The binder covers a surface of a DUF2493 domain-containing protein from an unclassified Roseobacter where a helix lies beside a set of strands. Nonpolar side chains run through this patch, with lysines and glutamates among and around them. The binder is a nanobody of 117 residues, and both chains are numbered sequentially, without an antibody numbering scheme. All structures and outcomes here come from computation, and none has been measured by experiment.

Target sequence: MFEAKELLNRHDREQAERNKVEGPKIAITGDADAKDCREIYRILDQTFAKYPDMVLCHKGHGKGVERIAATWARNNKVRQILFRPNWQGHGKAAPFKANDAIIAAKPIGALIFGGNGVAINLGQKAEANGIKVGEFTAE

Starting nanobody: QVQLQESGGGLVQAGGSLRLSCAASGSTSDIIVMGWYRQAPGKQRELVAVIKPLTINYADSVKGRFTISRDNAKNTVYLQMDSLRPEDTAVYYCNAGSGPLGDPEYWGQGTQVTVSS

All three binding loops reach the target at the start. In CDR1, Asp30 hydrogen-bonds to the target's Gln46 and Ile32 rests against its Phe136. In CDR2, Lys52, Pro53, Leu54 and Thr55 gather around the target's strand residue Glu135, with Lys52 also forming a salt bridge to Glu127. In CDR3, Pro100 lies on the helix, Leu101 on the strands, and Asp103 between two target lysines. Each variant is compared with the incumbent, the best design so far, which is initially this one.

Arginine in place of Leu54 in CDR2 is predicted to diminish binding sharply. The leucine sits against the target's Gly114 and Glu135 and makes a backbone hydrogen bond to the latter, whereas the variant has no reliable placement on the target. Despite the nearby glutamate, a long, charged side chain probably fits poorly where a compact nonpolar one lies close to the target's backbone.

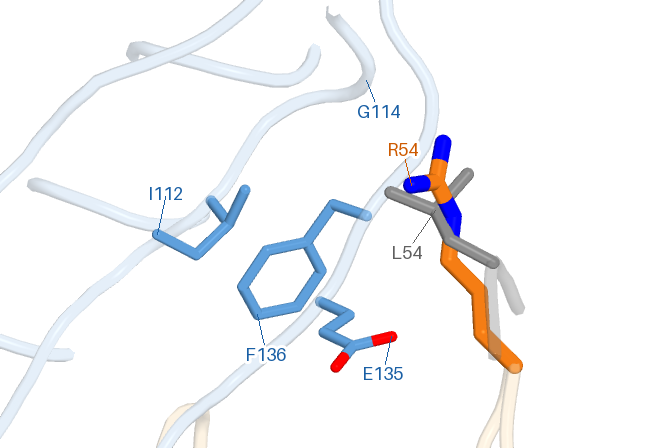
Arginine (orange) in place of Leu54 (gray), with target residues Ile112, Gly114, Glu135 and Phe136 in blue. In every panel, a dashed line is a polar contact in that particular model; the text follows the consensus of the predictions, so the two can differ.

With proline in place of the neighbouring Thr55, predicted binding falls steeply. The threonine touches the target's Glu135 and hydrogen-bonds to it through both backbone and side chain. Proline has neither a hydroxyl nor a backbone NH, which may be why the model cannot settle on a complex.

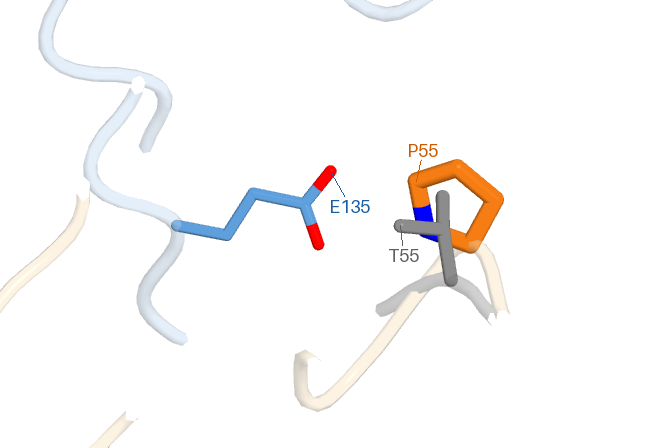
Proline in place of Thr55, overlaid on the incumbent's pose beside target Glu135.

Valine in place of Thr55 is also predicted to diminish binding greatly, again leaving the pose uncertain. Valine keeps threonine's branched shape and backbone NH but has a methyl instead of the hydroxyl. Taken with the proline variant, this suggests that the hydroxyl's bond to the target's Glu135 matters.

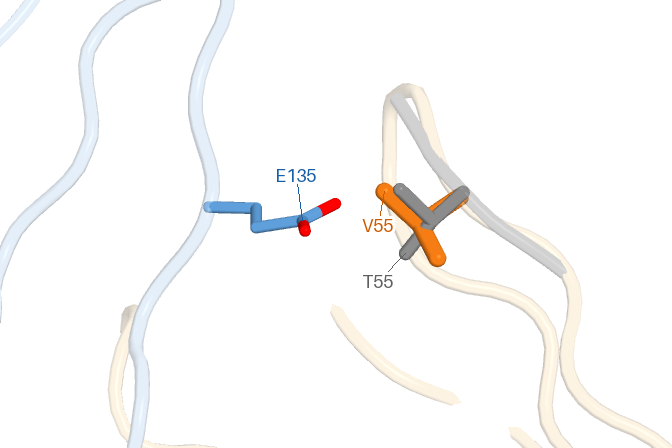
Valine in place of Thr55, overlaid on the incumbent's pose next to target Glu135.

In CDR3, alanine in place of Asp103 is predicted to diminish binding. The aspartate forms salt bridges with the target's Lys50 and Lys132, while alanine only grazes Lys50. The binder's Glu105 takes up a salt bridge to Lys132 and Pro100 gains Ile43, but Pro100 loses Thr47 and Leu101 loses Lys132. The rearrangement apparently does not make up for removing an acid from this positive patch.

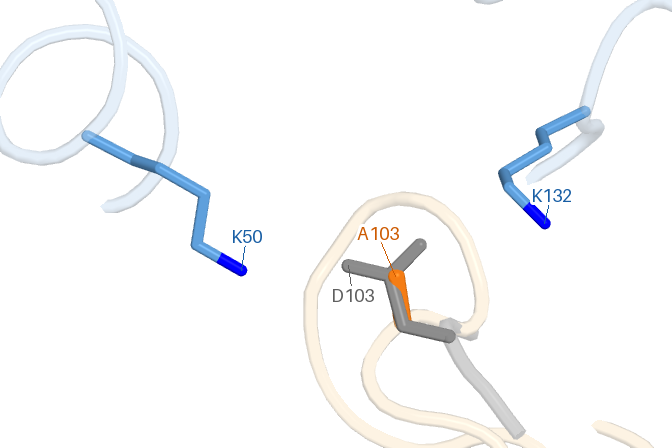
Alanine in place of Asp103, with target Lys50 and Lys132.

Serine in place of Pro100, also in CDR3, lowers predicted binding. The proline ring lies against Gln46 and Thr47 of the target helix, and with serine no dependable pose emerges. A small polar residue offers less nonpolar surface and probably leaves the loop more flexible.

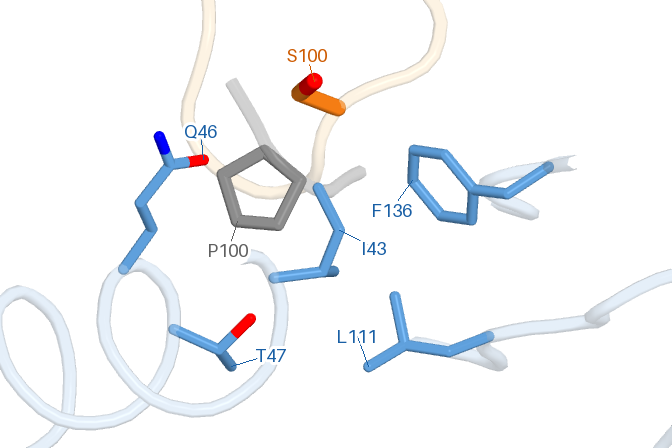
Serine in place of Pro100, among target Ile43, Gln46, Thr47, Leu111 and Phe136.

Glutamate in place of Asp30 in CDR1 leaves predicted binding about the same. The aspartate's hydrogen bond to the target's Gln46 disappears, and the longer acid finds no lasting partner. That bond seems to contribute little, and the incumbent keeps Asp30.

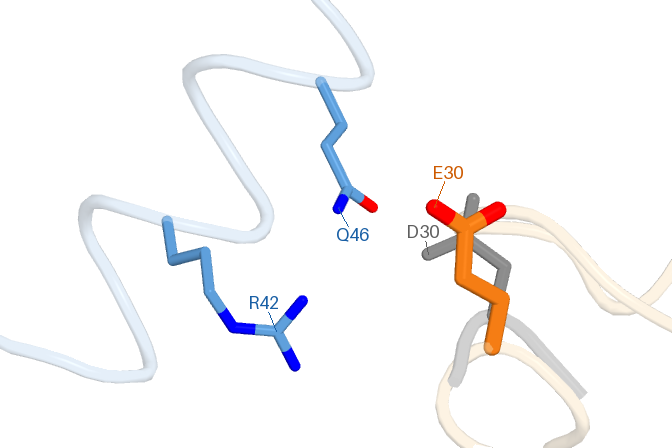
Glutamate in place of Asp30, near target Arg42 and Gln46.

Aspartate in place of Pro100 is predicted to diminish binding severely. Where proline rests on the target's Gln46 and Thr47, this variant yields no trustworthy arrangement. Like serine, aspartate gives up the rigid ring, and it may pay further for bringing a charge toward nonpolar target residues such as Ile43 and Leu111.

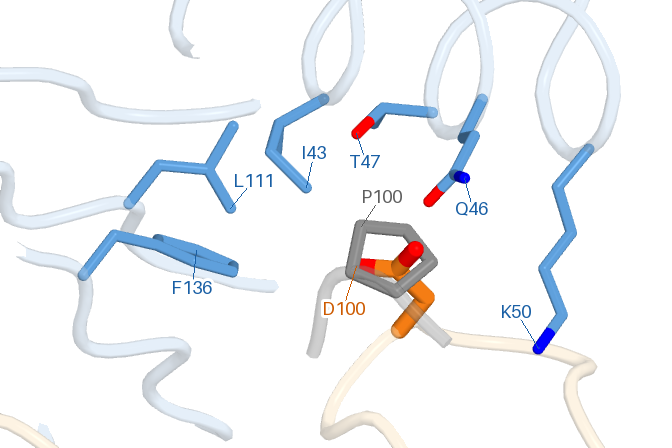
Aspartate in place of Pro100, overlaid on the incumbent's pose, with target Ile43, Gln46, Thr47, Lys50, Leu111 and Phe136.

One position along CDR3, arginine in place of Leu101 brings a large drop in predicted binding. Leucine nestles against the target's Gly109, Leu111 and Lys132, and the arginine variant cannot be placed with confidence. A positive charge is plausibly unwelcome on a nonpolar patch bordered by lysine.

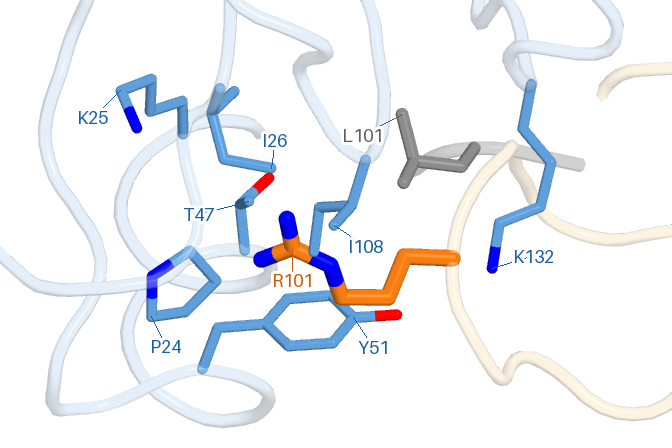
Arginine in place of Leu101, overlaid on the incumbent's pose, with target residues including Ile26, Tyr51, Ile108 and Lys132.

Alanine in place of Pro53 in CDR2 is predicted to boost binding greatly. Proline contacts only the target's Glu135, whereas alanine reaches Phe136 as well, and the adjacent Leu54 gains contact with the target's Ile112 and Ile120. Removing the ring probably lets the loop settle closer to the strand and bury more of that leucine. This variant becomes the incumbent, and Ala53 is carried forward.

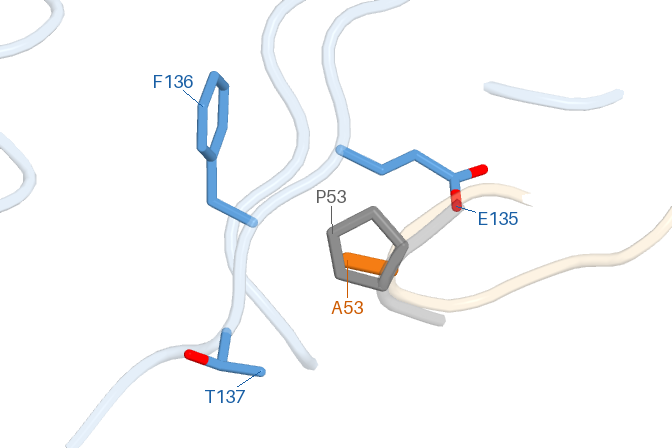
Alanine in place of Pro53, with target Glu135, Phe136 and Thr137.

Methionine in place of Leu101 makes no appreciable difference to predicted binding. It retains the target's Gly109 and Lys132 and trades Leu111 for Ile26 and Tyr51. Set beside the arginine result, this suggests that the site accepts more than one shape so long as the side chain is nonpolar. Leu101 stays.

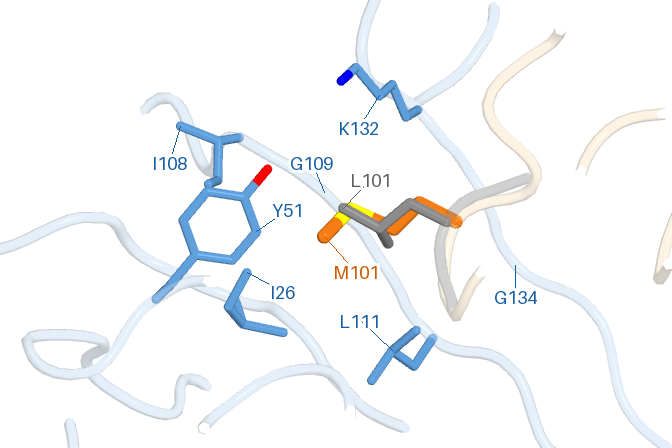
Methionine in place of Leu101, with target residues including Ile26, Tyr51, Gly109, Leu111 and Lys132.

In CDR1, methionine in place of Ile32 is predicted to diminish binding substantially. Both side chains lie against the target's Phe136, and the only contact lost is between the binder's Leu54 and the target's Ile120. Branched isoleucine may brace the neighbouring loop better, but the contacts do not explain so large a loss.

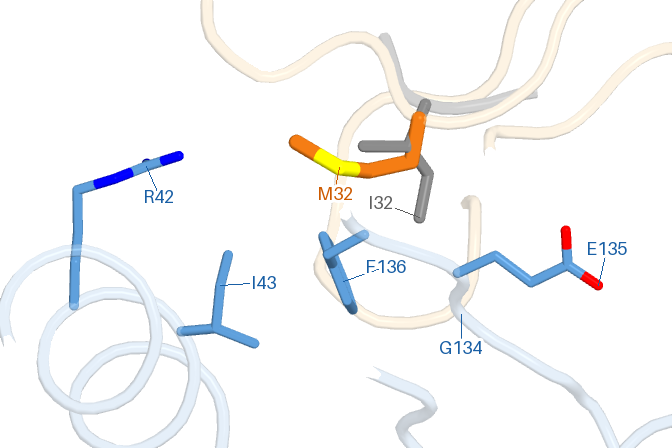
Methionine in place of Ile32, with target Arg42, Ile43, Gly134, Glu135 and Phe136.

Serine in place of Pro100, now alongside Ala53, cuts predicted binding heavily. Once more the proline's seat on the target helix gives way to an uncertain pose. The improved CDR2 does not appear to relieve CDR3 of its need for the ring.

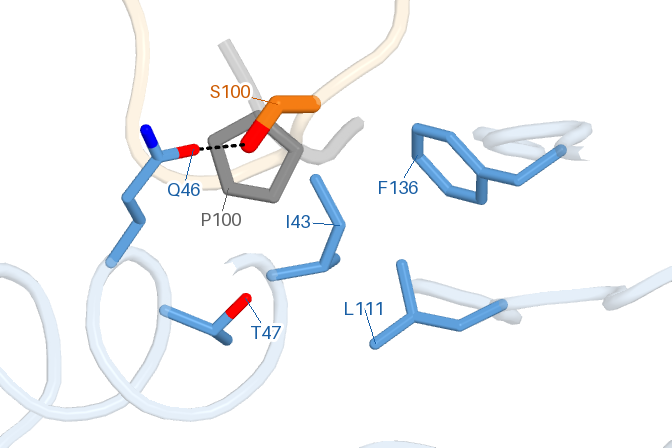
Serine in place of Pro100 in the Ala53 design, with target Ile43, Gln46, Thr47, Leu111 and Phe136.

Proline in place of Thr55, on the same incumbent, is predicted to diminish binding drastically. Here the threonine touches the target's Ile120 in addition to hydrogen-bonding with Glu135, and the variant has no well-defined position on the target. The lost hydrogen bonding remains the likeliest cause.

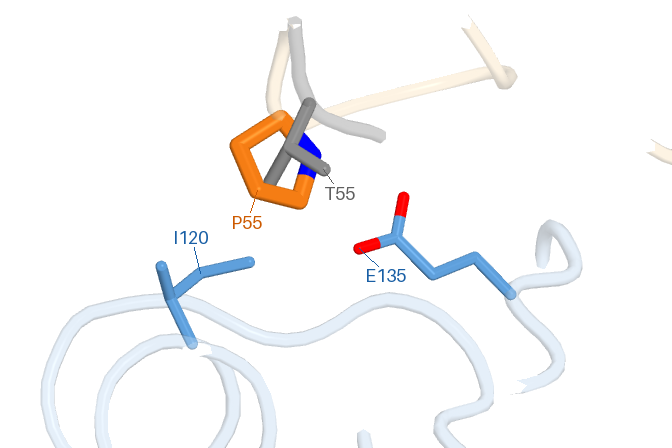
Proline in place of Thr55, overlaid on the Ala53 design's pose, with target Ile120 and Glu135.

Glutamate in place of Asp103 is predicted to boost binding. Aspartate bridges the target's Lys50 and Lys132, while glutamate lets go of Lys50 and both lies along Lys132 and pairs with its charge. Elsewhere, the binder's Asp30 gains a salt bridge to Arg42 and Pro100 gains Ile43. The alanine variant also gained that Ile43 contact, so the benefit more likely comes from keeping the charge while lengthening its reach. With Ala53 and Glu103, this variant becomes the incumbent.

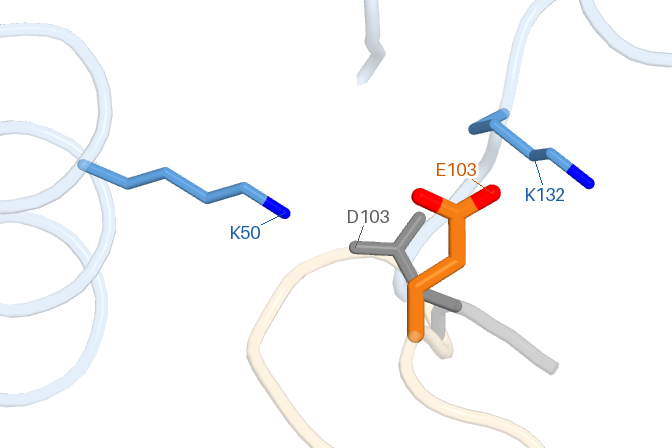
Glutamate in place of Asp103, with target Lys50 and Lys132.

Asparagine in place of Asp30 leaves predicted binding essentially unchanged. The salt bridge to the target's Arg42 is lost, and the neutral amide only brushes Arg42 and Gln46. As with glutamate here, giving up a polar contact costs little, perhaps because it lies at the solvent-exposed rim. The incumbent stands.

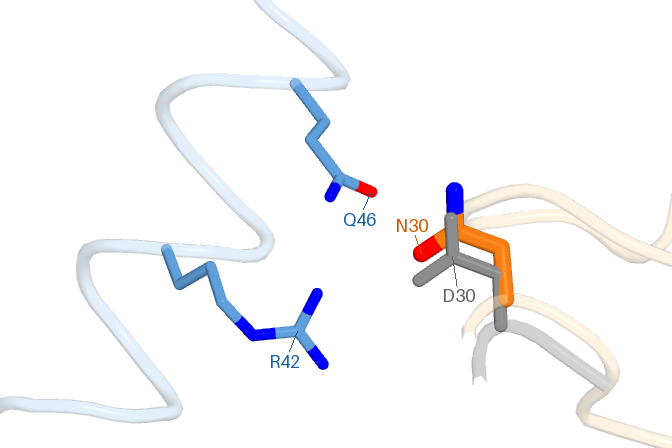
Asparagine in place of Asp30, near target Arg42 and Gln46.

The best design overall carries two swaps, alanine in place of Pro53 and glutamate in place of Asp103. It is predicted to bind far better than the starting nanobody, and its interface is modelled with confidence.

Final nanobody: QVQLQESGGGLVQAGGSLRLSCAASGSTSDIIVMGWYRQAPGKQRELVAVIKALTINYADSVKGRFTISRDNAKNTVYLQMDSLRPEDTAVYYCNAGSGPLGEPEYWGQGTQVTVSS

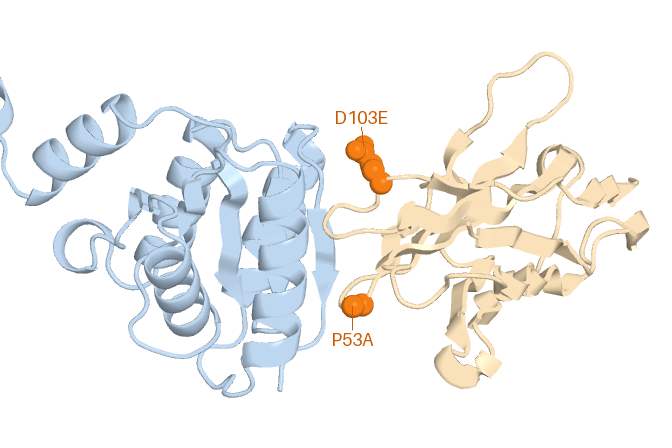
The whole final complex, with the target in pale blue, the binder in pale orange and the changed side chains, Ala53 and Glu103, as orange spheres.

The predictions favor a binder whose CDR2 fits closely around the target's Glu135. That means a small alanine at position 53, leucine at 54 against the target's Ile112 and Gly114, and threonine at 55 for hydrogen bonding. The binder's Lys52 forms salt bridges to Glu127 and Glu135 in the final model, though no variant tests it. In CDR1, isoleucine is preferred at 32 against the target's Phe136, while position 30 tolerates aspartate, glutamate or asparagine.

In CDR3, the predictions favor proline at 100 against the target helix, a nonpolar leucine or methionine at 101 over the strands, and an acid at 103 beside the target's Lys132, with glutamate ahead of aspartate. They argue against arginine at 54 or 101, serine or aspartate at 100, valine or proline at 55, methionine at 32, and removing the charge at 103.